# Reading the interface of a minibinder for a DUF2642 protein

The target, from a Paenibacillus DUF2642 domain-containing protein: MRYVDWLQGFIGSETEVTISGDVIVGTLTEVGDGTITLEVPPIIYGPPTNTAIIPLRSIEFVRVVSS

The starting binder, a 94-residue minibinder: QNALSKLDLALLALLILMSTESVEDMEHAFELMLEVAEEEGDEELIRLVREIYEKFKEAAKEDEEEAREVIASNRATLRRIRELFIELIDEEQQ

The two are predicted to dock like this:
């Protein structure tokens, strides 16, 4: 489907997601089951990988930053 | 390859529509939302999406700034569309 191709173009893009005034920034890796999945960059002294699974209904604003 | 829910895709498309400056992306988002609304058979959702999309297409004939203004001027309707997609998602989970 042509529209899946369009949305797949955003996979791998840096994405800002605003939830009740909080902003989560990460790489968009998956959309499904009423959620989107962001891979959040590791903090130098933090966990090596962080995955944020965000309910679409909780999102006020999605901004896809240029790749 | 994930199996992506059509309703999830439509809701994401709407969220992108509300934030993007790309008229081309706006057009893709409208087409995705309308396709999903028609497949769901939700008459109110179809009417609302179609109404804004027609305004968008008319404005885009003039210039891109006019098209962007359609999105900005119809936030209440876009919020209603968001609510309707969310209701359909909730019904699917029931």

The binder's helix 1 lies across a largely hydrophobic patch that includes the target's L7, V31, L56, I59 and V62. Helix 2 covers the target's aromatic Y3 and W6, while helix 4 reaches its R57. All structures and outcomes here are computed, so treat them as plausible predictions that no measurement has checked.

Each mutant is compared with the running best, initially the starting binder. Replacements are always in the binder.

## The N-terminus and helix 2

With Q1→S and E31→D, is the binder predicted to become less sticky? No, about equally sticky, so neither is kept. Binder Q1, in the terminal loop, has no steady contact, and serine only grazes the target's E30 and D33. On helix 2, E31 rests against target Y3, a contact the shorter aspartate gives up.

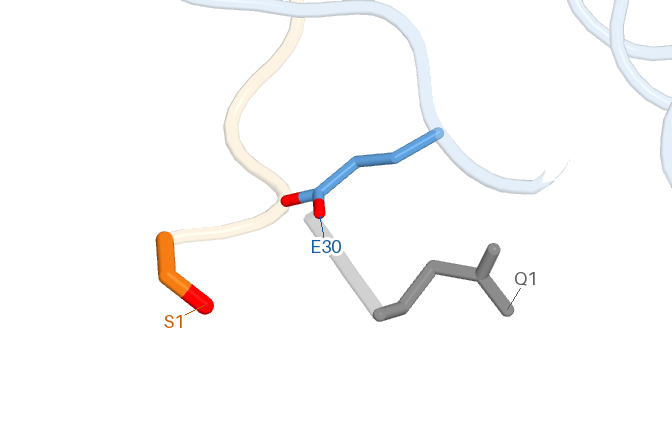
Q1→S near target E30, with the old binder laid onto the new pose, the old side chain gray, the new one orange and the target blue. Dashes in these pictures mark polar contacts in a single prediction; the discussion ignores those that don't recur across predictions.

Given L4→M and D25→I, would the modelled binder hold on more firmly? Yes, and this mutant becomes the running best. On helix 1, methionine only brushes target V31, where leucine packs. On helix 2, isoleucine gives up aspartate's hydrogen bond to target W6 but still lies against it. A nonpolar neighbour may suit that broad ring better, though this pair cannot separate the two replacements.

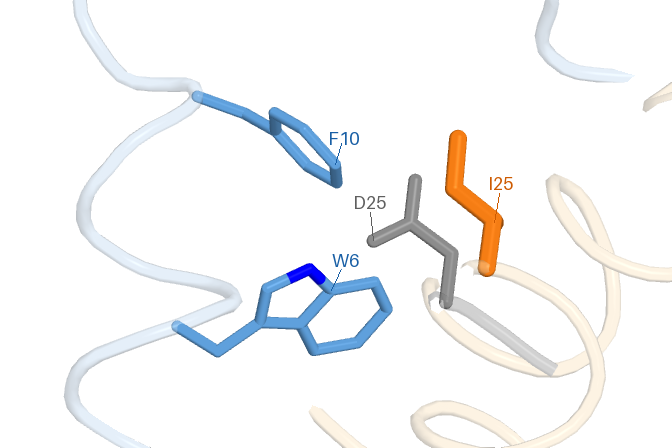
D25→I beside the target's W6 and F10.

## Helices 1 and 2, from the strands to the aromatic rings

Do L15→K and S19→T favour predicted binding or disfavour it? They disfavour it heavily and are dropped. In the running best, these helix 1 residues meet a target strand: L15 packs against I59 and V62, while S19 touches F61 and hydrogen-bonds to the V62 backbone. The mutant has no reliable pose. Burying lysine's charge could be costly, but threonine may share the blame.

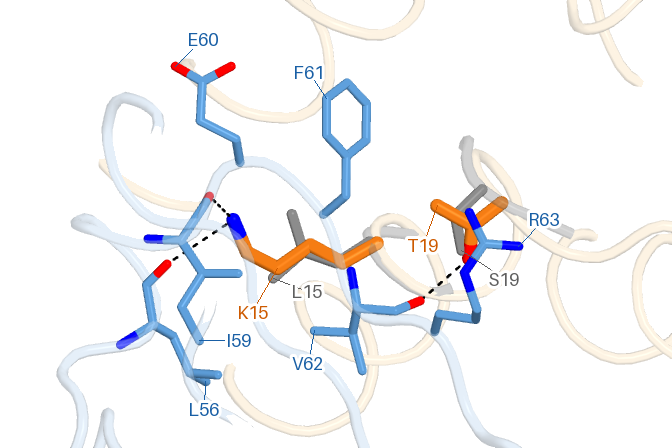
L15→K and S19→T with the target's L56 and I59 through R63.

Weaker or stronger in the model: the binder with H28→F and L32→P? Weaker, so both are discarded. These helix 2 residues both cover target Y3, with H28 also touching W6 and L32 touching L7. Phenylalanine now meets the target's W6 and F10, and proline only W6. Losing the cover on Y3 may matter, as may proline's tendency to disrupt helices.

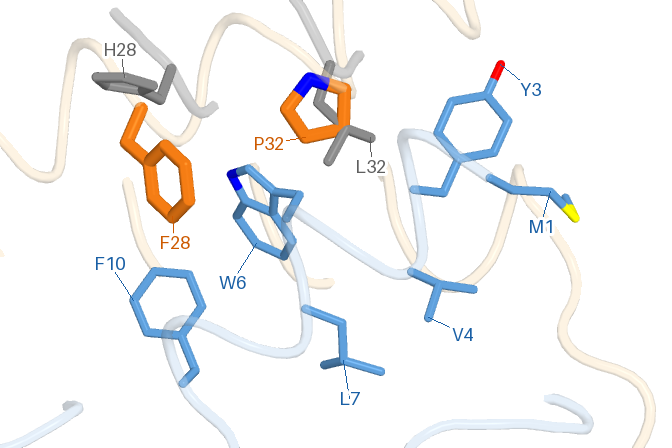
H28→F and L32→P with the target's Y3, W6, L7 and F10.

Briefly: L9→Q and predicted binding? Little effect, and leucine stays. Glutamine packs against target L7 just as leucine does, so this helix 1 position seems to tolerate a polar tip on a chain of similar size.

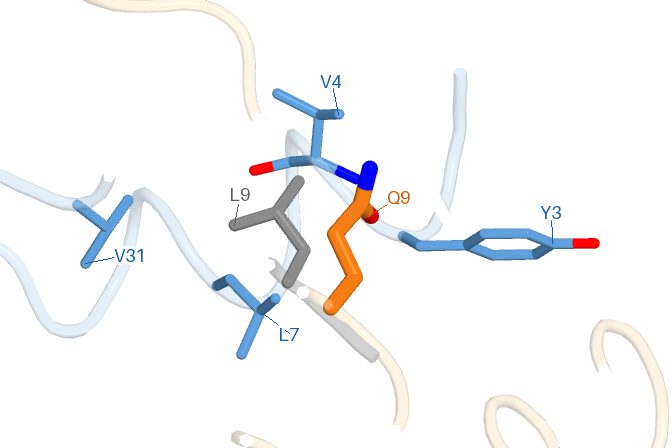
L9→Q with the target's Y3, V4, L7 and V31.

With Q1→S alone, is the binder expected to become less sticky? No, stickier, and we have a new running best. Neither residue touches the target steadily from this terminal position, so contacts do not explain the gain. Perhaps E31→D masked it earlier, although the surrounding design has also changed.

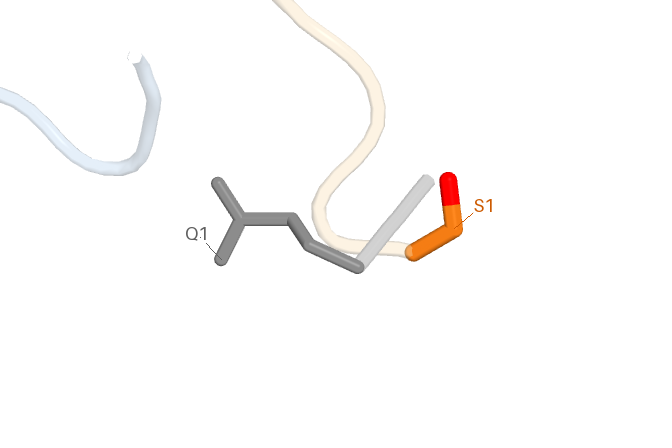
Q1→S with the old binder laid onto the new pose, and no target residue near enough to draw.

If it carried A13→M and L15→Q, would the modelled binder grip more firmly? No, far less firmly, and both are rejected. On helix 1, methionine reaches the target's W6 and F10, where alanine makes no steady contact. Glutamine hydrogen-bonds to the backbone of target L56 and I59 but loses leucine's packing against F61. Those bonds may not repay the burial of a polar group, or methionine may crowd the rings.

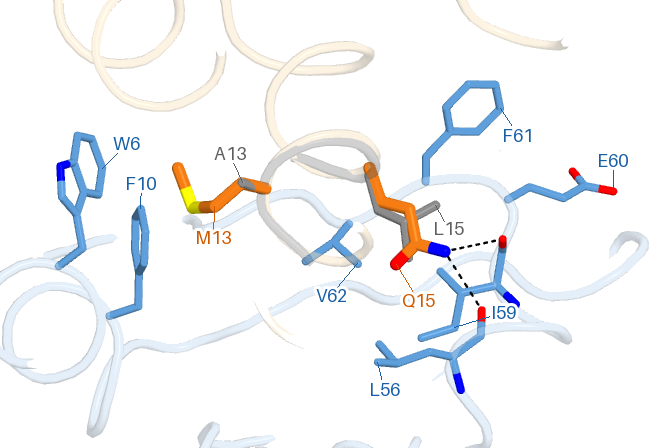
A13→M and L15→Q with the target's W6, F10, L56 and I59 through V62.

Do L9→Q and L32→A favour binding in the prediction, or disfavour it? They disfavour it, so the running best stands. Glutamine retains the target's V4 and L7, exchanging V31 for Y3. Alanine on helix 2 keeps target Y3 but loses W6 and L7. Since L9→Q alone is roughly neutral in an earlier design, the likelier cause is the missing bulk at 32.

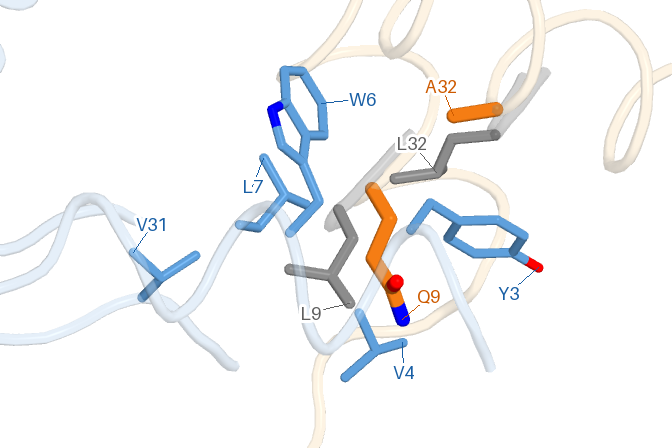
L9→Q and L32→A with the target's Y3, V4, W6, L7 and V31.

## Helix 1 and its surroundings

Stronger or weaker, as computed: the binder with S19→G? Stronger, and glycine joins the running best. Serine packs against target F61 and hydrogen-bonds to the V62 backbone, whereas glycine only skims F61, V62 and R63. Removing the side chain might let the helix settle more comfortably against the strand, but the contacts themselves show no gain.

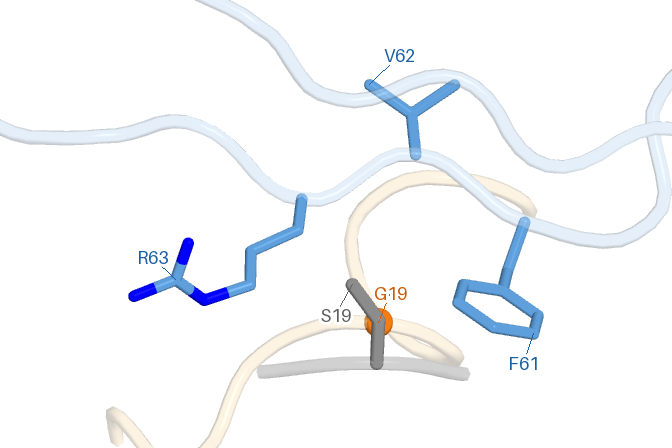
S19→G opposite the target's F61, V62 and R63.

In short: L15→I and modelled binding? It suffers, and leucine remains. Isoleucine keeps the target's I59 and V62, including the backbone hydrogen bond to V62, but loses F61. Nearby, binder L12 loses target I36, and binder I16 loses V62 and V64. The two side chains are isomers, so branching next to the backbone probably fits this pocket poorly.

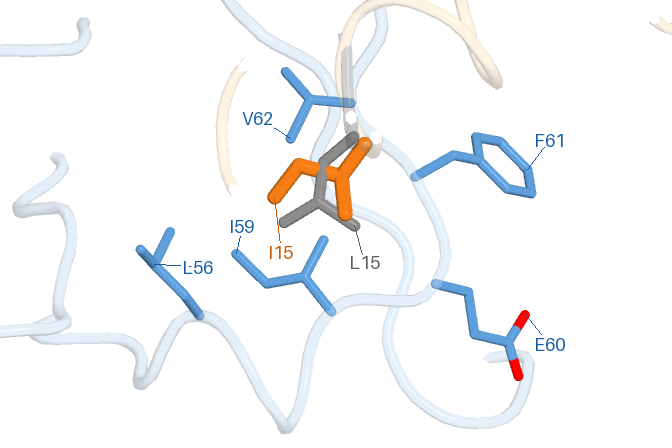
L15→I with the target's L56 and I59 through V62.

Does N2→R make the binder less sticky in the model? No, about as sticky, and it is not kept. At the start of helix 1, asparagine touches and hydrogen-bonds to target E30. Arginine merely grazes the target's G32 and D33, forming no salt bridge despite the nearby acids.

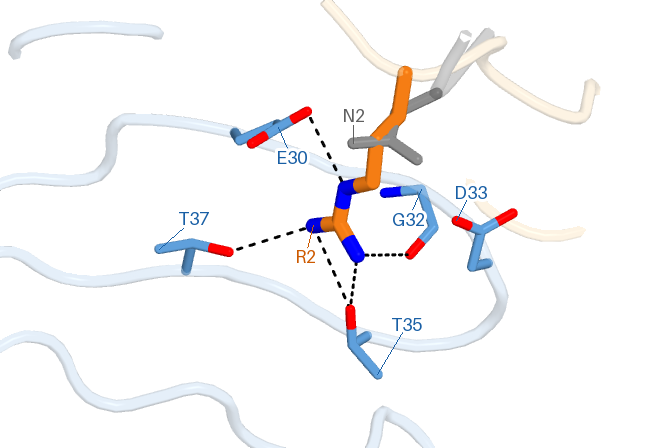
N2→R near the target's E30, G32 and D33.

With M4→L, would the predicted hold be firmer? No, about as firm as before, so methionine stays. Here methionine packs against target V31, while the restored leucine has no steady contact. That contact seems dispensable, which suggests that D25→I supplies the earlier gain from the pair.

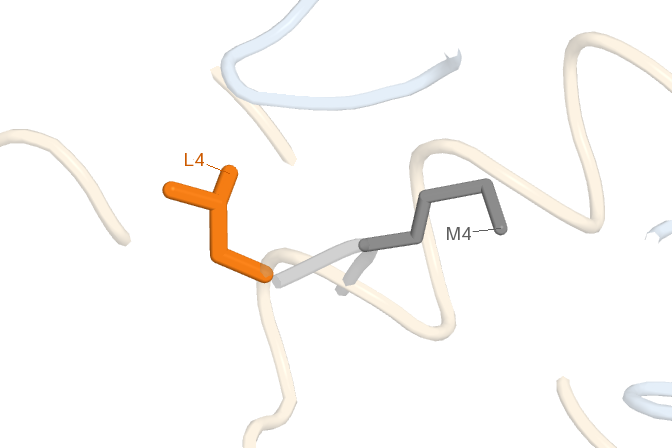
M4→L with the old binder laid onto the new pose, and no target residue within drawing range.

Are L15→M and M18→L expected to favour binding or disfavour it? Neither, it seems, and neither is retained. Methionine at 15 preserves leucine's contacts with the target's I59, F61 and V62 and adds E60, plausibly because it is flexible and nonpolar. One helical turn along, either residue at 18 only brushes the target's E60 and F61.

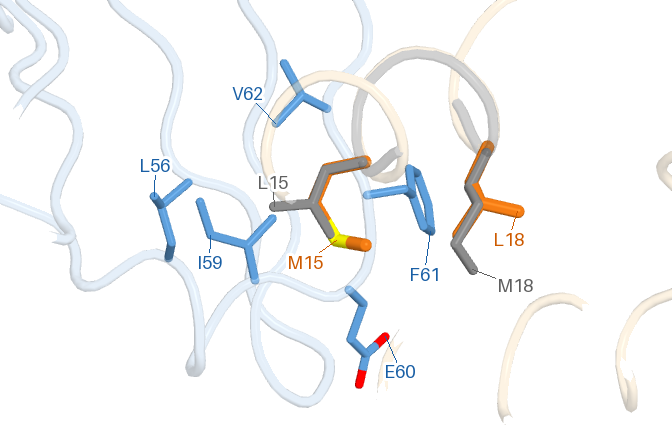
L15→M and M18→L with the target's L56 and I59 through V62.

Weaker or stronger by prediction: the binder with K6→F and R75→Q? Stronger, giving a new running best. On helix 1, lysine touches target M1, while phenylalanine covers both M1 and V4. The binder's V36 and E39 also close in on M1. Position 75, on helix 4, has no steady contact either way. A hydrophobic cluster around the target's N-terminus is the likelier explanation, but neither replacement is tested alone.

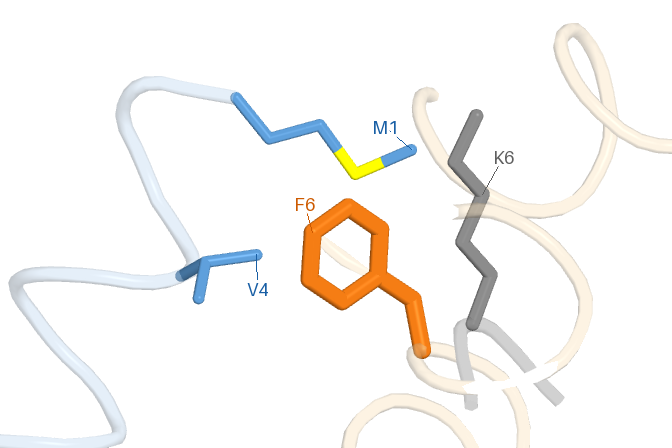
K6→F beside the target's M1 and V4.

Briefly: D8→E and L15→V, and computed binding? They impair it and are dropped. On helix 1, aspartate hydrogen-bonds to the backbone of the target's D33 and G34 and packs against G32 and L56. The longer glutamate keeps only L56. Valine still touches the target's I59, F61 and V62, but branches early, as isoleucine does. Either replacement could be responsible.

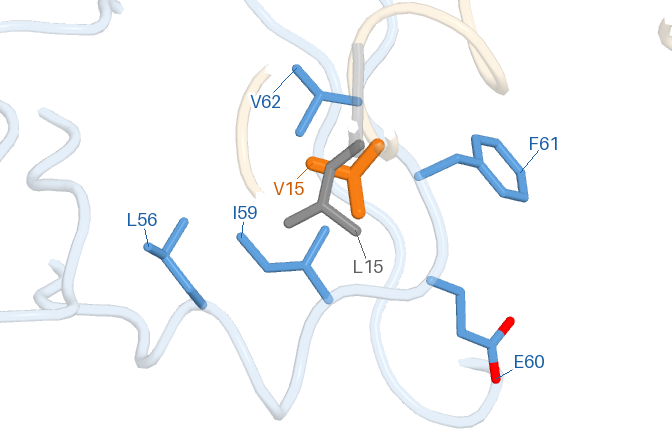
L15→V with the target's L56 and I59 through V62.

With L15→D, does the modelled binder become less sticky? Yes, less sticky, so leucine is kept. Aspartate still touches the target's I59 and F61, adds packing on V62 and retains the backbone hydrogen bond there. The cost is probably that of taking a charge out of water and placing it among nonpolar side chains.

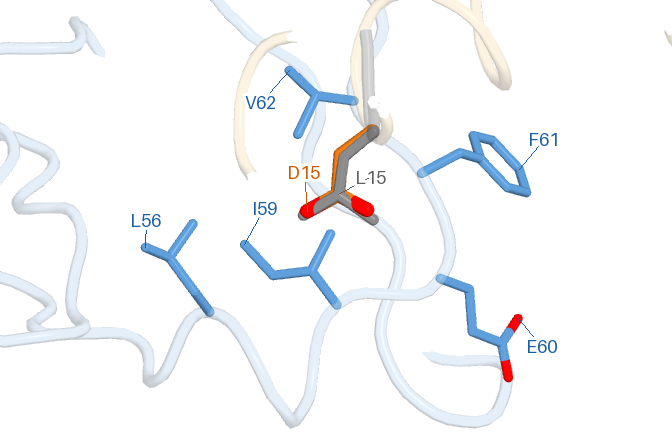
L15→D with the target's L56 and I59 through V62.

## The whole interface

The overall best carries Q1→S, L4→M, K6→F, S19→G, D25→I and R75→Q. It is predicted to bind far better than the starting design, with a confidently modelled interface.

Its sequence: SNAMSFLDLALLALLILMGTESVEIMEHAFELMLEVAEEEGDEELIRLVREIYEKFKEAAKEDEEEAREVIASNQATLRRIRELFIELIDEEQQ

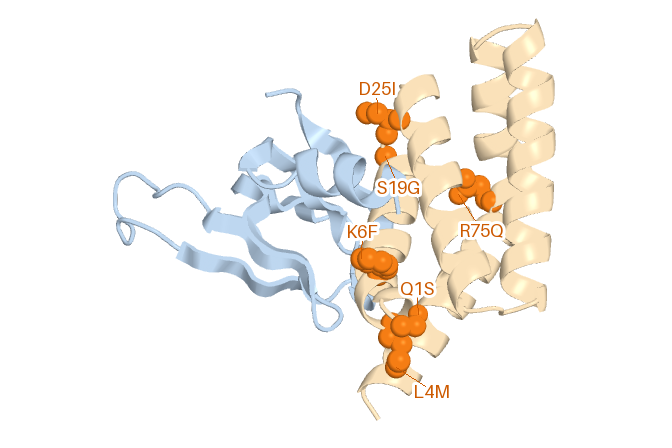
The final complex, target pale blue and binder pale orange, with side chains that differ from the start as orange spheres.

What does this target want from a binder? The predictions favour a nonpolar face on helix 1, with L9, L11, L12, L15 and I16 covering the target from L7 and V31 across to V62. Position 15 prefers leucine or, apparently, methionine, while 9 can accept glutamine. Glycine is favoured over serine at 19 and, for unclear reasons, serine over glutamine at 1.

Around the target's N-terminal helix, they lean toward hydrophobic bulk: binder F6 against M1 and V4, I25 against W6, and L32 against Y3 and L7, although each is changed only as part of a pair. Polar anchors complete the modelled interface. The binder's short, acidic D8 meets the backbone of target D33 and G34, and its R82 and D90, both untested, engage target R57.

The predictions argue against charged, polar or β-branched residues at 15 and, more tentatively, against proline or alanine at 32 and a longer side chain at 8.